Substitutions in a nanobody against a Micrococcus PqqD family protein

The target was a PqqD family protein from Micrococcus, or possibly one domain of it. Its site was a largely hydrophobic helical surface, bordered by a short strand and an acidic patch.

Target sequence: MTSAELWTVSPTCAWVEIPQDNDVVVMSFADHQPLTLSPVGALIWSVLVEDRTSDESMLDPPLTPLSTGQIITEVAARVCEQPETVSDGVTAFLEQLERAGILSRSAPE

Starting nanobody: QVQLQESGGGLVQPGGSLRLSCAASGTIFVDYDAGWYRQAPGKERELVASINFFGSTNYAESVEGRFTISRDNVKNTLYLQMNSLKPEDTAMYYCRDEYRNSWGQGTQVTVSS

Here is the predicted structure of the unmutated complex.
């Protein structure tokens, strides 16, 4: 029985934050075309890449894979909306990044 | 780096319908607010309709009930469905990325008998 799939950031992907605009620019090394995320996209991205360890001495902590439901719940909380209000937009965003090779899905372990 | 391209304008008789399209590249419509504006000859550019990330819409009073803004996240395209068109709807219609203040080149809508 398969439950929810987990989203992970591709290891061949890099990103940079643009402080003046709250944008994030993301690029897969394989794709060569940068994608600029607007504020809502950047907010979703921050959920995906947030350091969830409390050990501040860890210099490159591994990213925690998240289910679609976990991402929706966290985004909804951050924008002060109900999960069903953001669900379609968050899901479409994740799928577009998957098509771009920036995210991948895997079955839960 | 955002590029917007409108299409779907044309000549239509009063009471007719048109659907405008705005294709985006370099970004994703799903993650920002977007809108349709219009500018008639000799007039200021005015907001017609807008849609935010959550799907909430806003319309100018002059078009409410007749126009519908929507987006297709798979095609990365913003739409304006215009029904019950009137001569006063004649204008150049522009799509806008509200976050970056980016505009398309516009598409002409002419409502005339």
């Amino acid at each position: 029985m398969t439950s929810a799939e987990l989203w992970t950031v591709s290891p061949t992907c890099a990103w940079v934050e643009i402080p003046q605009d709250n944008d994030v620019v993301v690029m897969s090394f394989a794709d060569h075309q940068p994608l600029t995320l607007s504020p809502v996209g950047a907010l979703i991205w921050s959920v995906l890449v947030e350091d969830r360890t409390s050990d501040e001495s860890m210099l490159d902590p591994p990213l925690t894979p998240l289910s679609t439901g976990q991402i929706i719940t966290e985004v909804a909380a951050r924008v002060c909306e109900q999960p069903e209000t953001v669900s379609d937009g968050v899901t479409a965003f994740l799928e577009q990044l998957e098509r771009a090779g920036i995210l991948s899905r895997s079955a839960p372990e | 780096q955002v590029q917007l391209q409108e299409s779907g304008g044309g000549l239509v008789q009063p009471g007719g319908s048109l659907r405008l399209s705005c294709a985006a590249s370099g970004t994703i419509f799903v993650d920002y607010d977007a809108g349709w504006y219009r500018q008639a000859p000799g007039k200021e550019r005015e907001l017609v309709a807008s849609i935010n990330f959550f799907g909430s819409t806003n319309y100018a009073e002059s078009v409410e009930g007749r126009f519908t803004i929507s987006r297709d996240n798979v095609k990365n395209t913003l739409y304006l469905q215009m029904n019950s068109l009137k001569p006063e709807d004649t204008a150049m219609y522009y799509c806008r990325d509200e976050y970056r203040n980016s505009w398309g080149q516009g598409t002409q809508v002419t409502v005339s008998s």

All structures and outcomes here were computed, and none was checked by experiment. Residues are numbered sequentially along each chain, not by an antibody scheme.

At the start, the binder's CDR1 lay against target Leu35, Thr36, Ser38 and Phe93, CDR2 against Val40 and Val86, and CDR3 beside Asp21 and Asp23. Each round was compared with the reference, the best design up to that point.

The first round changed Tyr99 to Arg in the binder's CDR3, and predicted affinity held level, so the reference stayed. The tyrosine had hydrogen-bonded to target Asp23 and the Asp21 backbone while resting on Ser38 and Pro39. Arginine kept only the Pro39 contact and formed no salt bridge with the nearby acids.

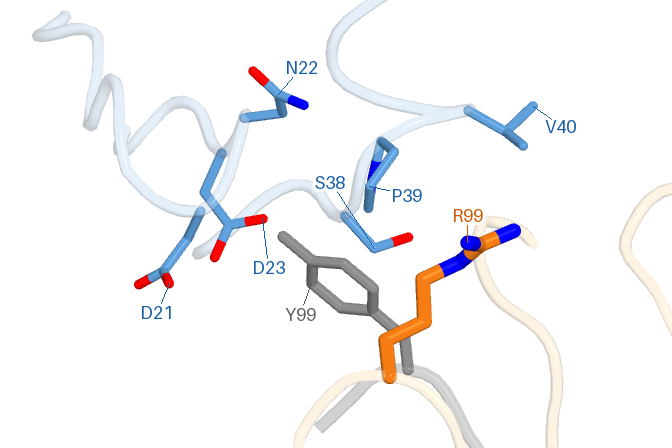
Tyr99 to Arg near target Asp21, Asp23 and Pro39, with the old side chain gray, the new one orange and target residues blue. The close-ups each come from a single predicted structure, whose polar contacts are dashed; the text goes by what most predictions agree on, which may be fewer bonds.

With Ile28 to Lys in CDR1, predicted affinity fell. Isoleucine had nestled against target Leu35, Phe93 and Gln96, whereas the variant could not be placed reliably. A charge probably suited that greasy patch poorly.

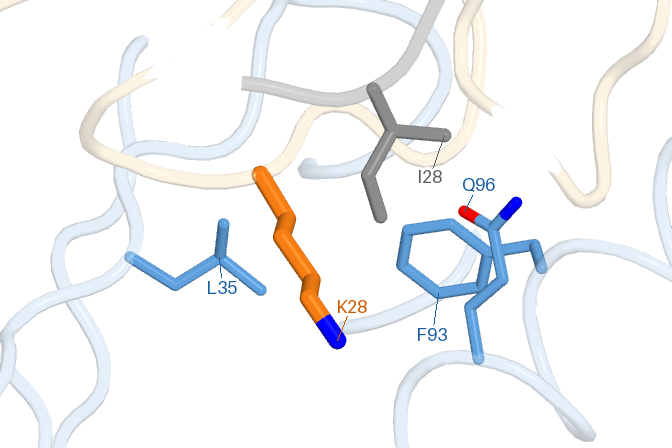
Ile28 to Lys, overlaid on the earlier pose, with target Leu35, Phe93 and Gln96.

Next door in CDR1, Thr27 to His made no real difference to the prediction and was dropped. A hydrogen bond to the backbone of target Thr36 gave way to packing against that residue, apparently an even trade.

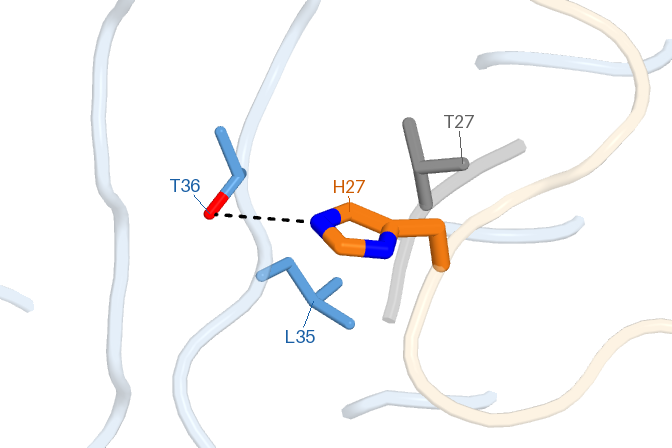
Thr27 to His beside target Leu35 and Thr36.

The binder with Ile28 to Arg was predicted to bind more weakly. No dependable pose replaced the packing on target Leu35, Phe93 and Gln96. Together with the lysine result, this suggested that long, positively charged side chains were poor stand-ins for a compact hydrophobic one.

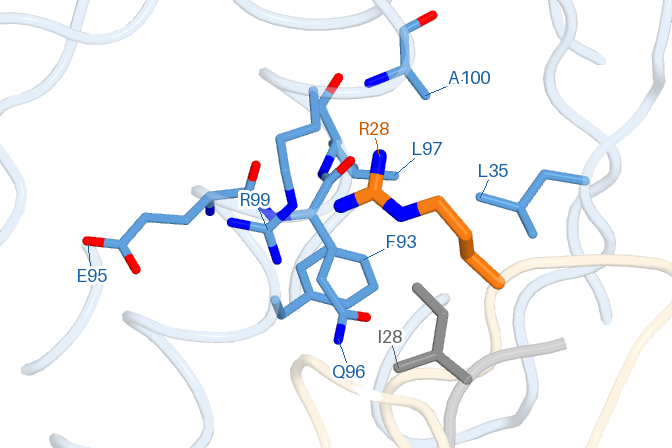
Ile28 to Arg, overlaid on the earlier pose, near target Leu35, Phe93 and Gln96.

In CDR2, Phe53 to Gln came out behind in the prediction. The ring had lain on target Val40 and Gly89, and the variant's placement was uncertain. Glycine leaves a helix surface open to a flat ring, which a polar amide would probably cover less well.

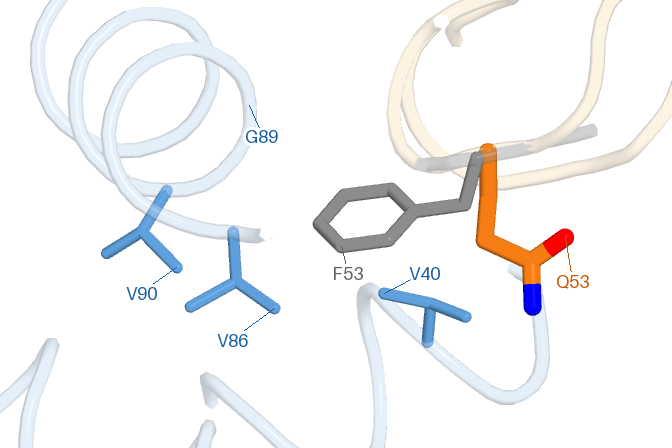
Phe53 to Gln with target Val40, Val86, Gly89 and Val90.

Pairing Tyr99 to Gln with Arg100 to His in CDR3 left predicted affinity about where it was, and neither was kept. The original residues had both engaged target Asp23, the arginine through a salt bridge. The variant had no trustworthy pose, so contacts could not explain the tolerance.

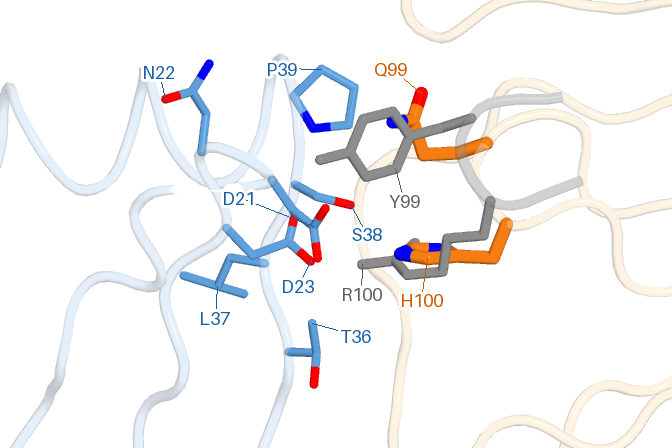
Tyr99 to Gln and Arg100 to His near target Asp21, Asp23, Ser38 and Pro39.

Asp31 to Gln in CDR1, made with Tyr99 to His in CDR3, raised predicted affinity, and both entered the reference. Aspartate had directed its hydrogen bonds at target Ser38. Glutamine bonded to the backbone of target Thr36 and Ser38 and added packing on Leu37 and Phe93. Histidine preserved the tyrosine's contacts with target Asp23, Ser38 and Pro39 but lost the bond to Asp21. A longer, neutral side chain may have suited the hydrophobic surroundings of binder position 31, although neither substitution was tested alone.

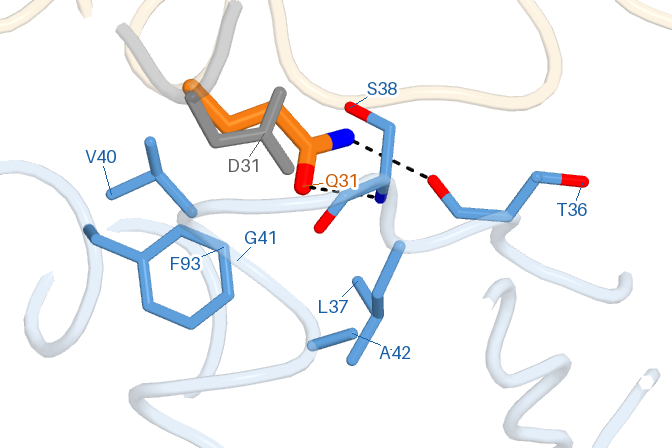
Asp31 to Gln among target Thr36, Leu37, Ser38 and Phe93.

The predicted effect of Arg100 to Lys in CDR3 was neutral, so arginine stayed. Lysine formed salt bridges to target Asp21 and Asp23, where arginine had reached only Asp23. Surface ion pairs compete with water, which may be why the extra pairing bought nothing.

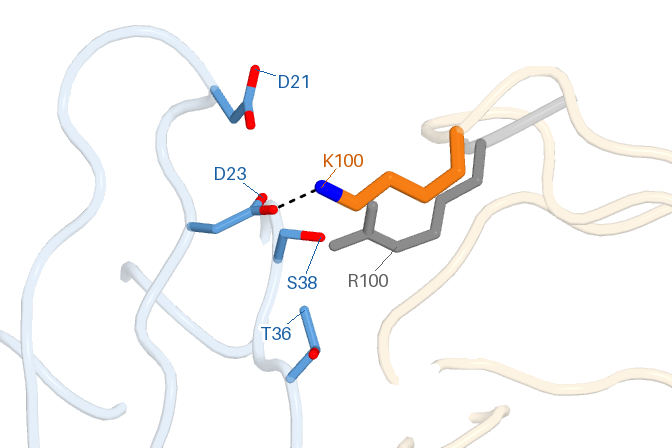
Arg100 to Lys beside target Asp21 and Asp23.

Combining Ile28 to Phe in CDR1 with Phe54 to Ile in CDR2 lowered predicted affinity sharply. In the reference, binder Ile28 touched target Phe93, Gln96 and Leu97, and binder Phe54 touched target Glu81, Thr85 and Val86. The variant lacked a reliable pose. Both positions stayed hydrophobic, so shape probably mattered, but either substitution could have been responsible.

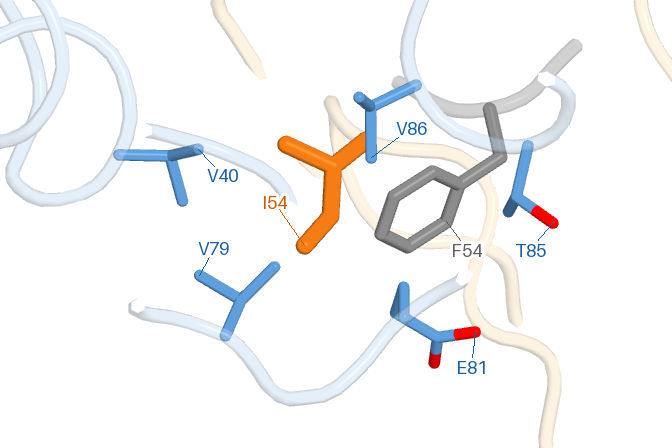
Phe54 to Ile near target Glu81, Thr85 and Val86.

Thr57 to Lys in CDR2 came out even in the prediction and was not retained. Neither side chain made lasting contact with the target, consistent with a position outside the interface.

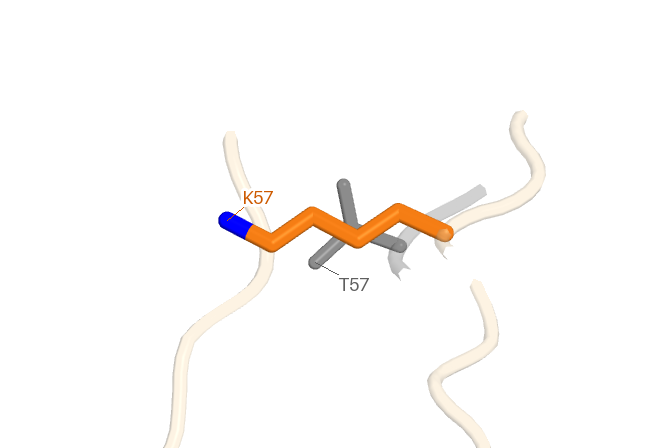
Thr57 to Lys, with no target residue close enough to draw.

For Phe53 to Asn in CDR2, the predicted effect was strongly negative. The ring by then covered target Val40, Ile44, Val86, Gly89 and Val90, and the variant could not be positioned with confidence. As with glutamine, a polar amide seemed unable to replace that broad hydrophobic contact.

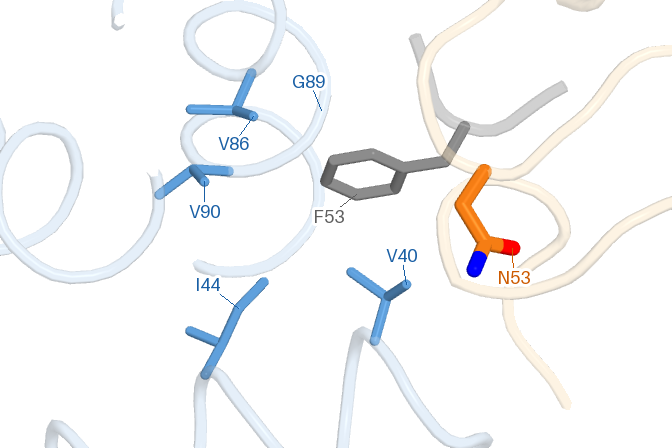
Phe53 to Asn facing target Val40, Ile44, Val86, Gly89 and Val90.

Phe29 to Lys in CDR1 came out far ahead in the prediction and became the reference. Phenylalanine had made no steady contact, and lysine only grazed target Thr36 and Ser38, but the binder shifted its pose. Binder Thr27 exchanged its hydrogen bond to the target Thr36 backbone for bonds to that residue's side chain and the Pro34 backbone. Binder Ile28 left target Phe93 and met Gln33, while binder Gly26 lost its backbone bond to target Thr36. The gain probably came from this reseating of the loop more than from lysine's own contacts.

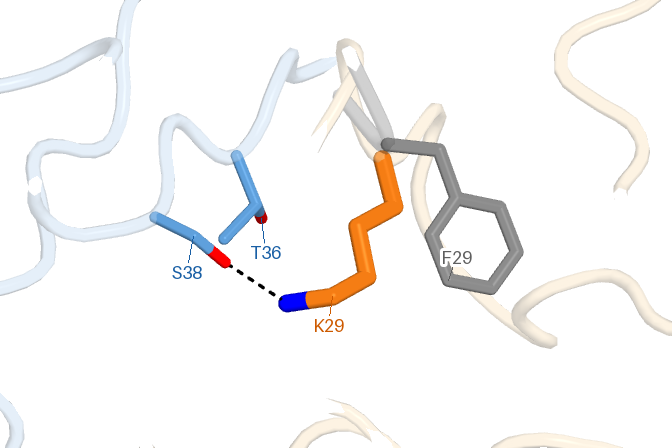
Phe29 to Lys near target Thr36 and Ser38, with the old binder overlaid on the new pose.

After His99 to Val in CDR3, predicted affinity was much lower. Histidine had by then only rested on target Pro39, and valine gave no convincing pose. That modest contact did not explain so large a loss. Arginine and glutamine had been tolerated before the shift, so the new pose may have been more demanding, or valine's branching may have disturbed the loop.

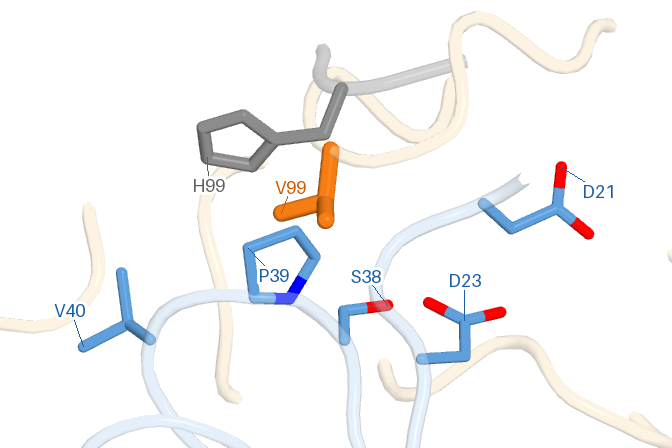
His99 to Val, overlaid on the earlier pose, near target Asp23, Ser38 and Pro39.

Changing Lys29 to Trp in CDR1 made predicted affinity fall steeply. Tryptophan found no stable partner, and the contacts recently gained by binder Thr27 and Ile28 disappeared. Binder Phe53, Phe54 and Asn73 returned to target Gly89, Thr85 and Ala92, respectively. This resembled the starting arrangement, suggesting that an aromatic residue here favored the older pose.

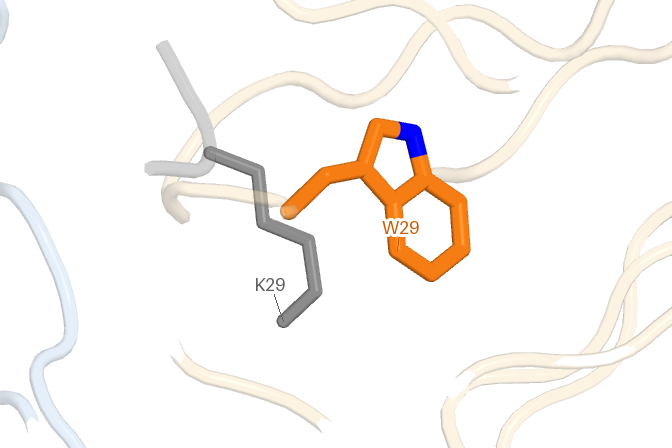
Lys29 to Trp, with the old binder overlaid on the new pose and no target residue near enough to draw.

Arg100 to Lys was tried again in CDR3, and this variant was predicted to bind more tightly, becoming the reference. Both side chains leaned on target Asp21 and formed a salt bridge with Asp23. The visible gain lay elsewhere, in a hydrogen bond from binder Gln31 to the backbone of target Phe93. Since the substitution had been neutral earlier, its benefit seemed to depend on binder Lys29 and the shifted pose.

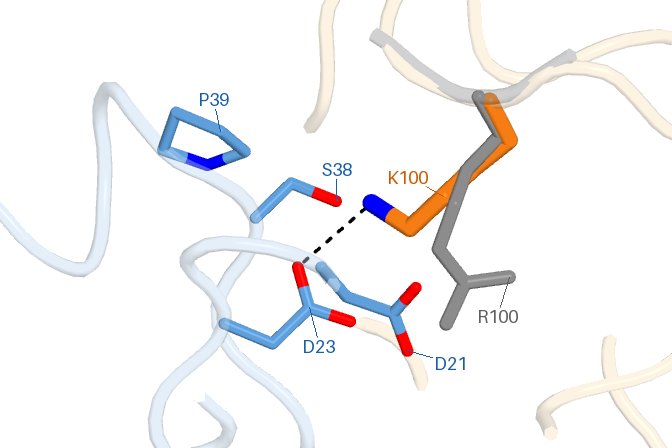
Arg100 to Lys with target Asp21, Asp23, Ser38 and Pro39.

At the same position, Lys100 to Phe came out far behind in the prediction. The ring settled on target Thr36, giving up Asp21 and Asp23. Binder His99 gained contacts with target Asp23 and Ser38, but binder Val2 lost its packing on target Thr36 and binder Thr27 lost its hydrogen bonds. Histidine had been tolerated here in an earlier pair, so disruption along the strand may have mattered as well as the lost charge.

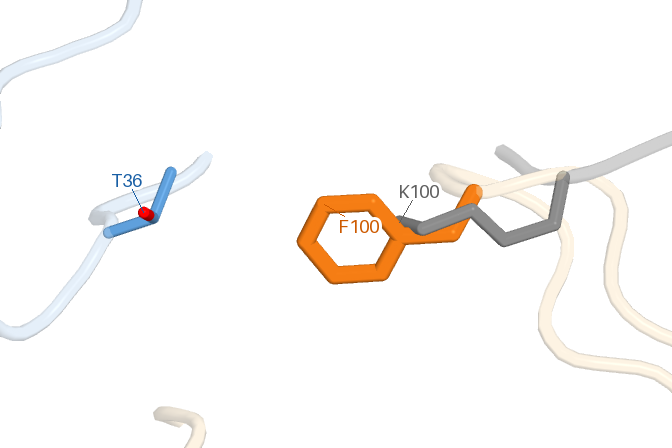
Lys100 to Phe beside target Thr36, with the old binder overlaid on the new pose.

Asp33 to Tyr in CDR1, together with Phe54 to Leu in CDR2, had a large negative predicted effect. The aspartate had merely brushed target Val40, while the phenylalanine sat against Val40, Val79 and Val86. No reliable pose emerged. Crowding by tyrosine and loss of the phenylalanine ring were both plausible causes, and could not be separated.

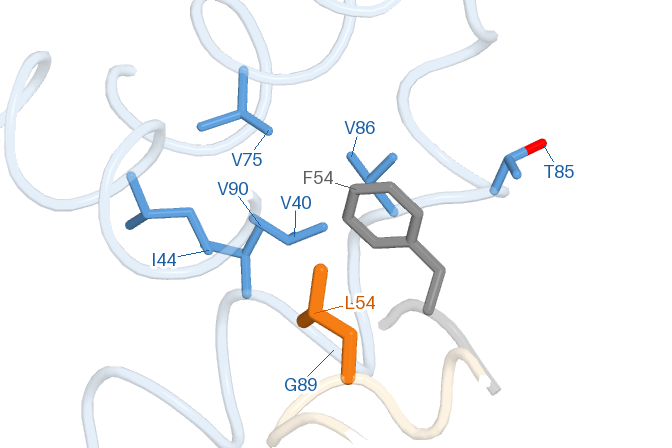
Phe54 to Leu near target Val40, Ile44, Val75 and Val86.

The best design overall carried Phe29 to Lys, Asp31 to Gln, Tyr99 to His and Arg100 to Lys. Its predicted affinity was far higher than that of the starting nanobody, and its interface was modelled with confidence.

Final nanobody: QVQLQESGGGLVQPGGSLRLSCAASGTIKVQYDAGWYRQAPGKERELVASINFFGSTNYAESVEGRFTISRDNVKNTLYLQMNSLKPEDTAMYYCRDEHKNSWGQGTQVTVSS

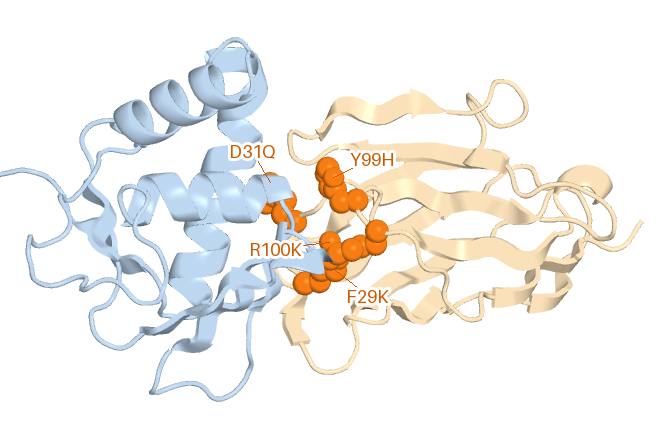
The final complex, with the target pale blue, the binder pale orange and side chains that differ from the start as orange spheres.

The predictions favored a binder whose CDR1 ran along target Pro34 to Thr36, held by the Thr27 hydroxyl and the backbone of Ile28 and Val30 on the binder side. Binder Val30 covered target Leu35, Leu37 and Phe93, and the neutral binder Gln31 hydrogen-bonded to the helix bearing target Phe93 and Gln96. Lysine at binder position 29 appeared to promote this arrangement. In CDR2, the predictions favored keeping Phe53 and Phe54 over the hydrophobic surface around target Val40, though the evidence for binder position 54 came only from paired substitutions. In CDR3, they favored histidine at 99 against target Pro39, and lysine at 100 beside target Asp21 and Asp23.

On the binder, the predictions argued against positive charge at 28 and polar amides at 53, both tested before the pose shifted, and against aromatics at 29, valine at 99 and phenylalanine at 100.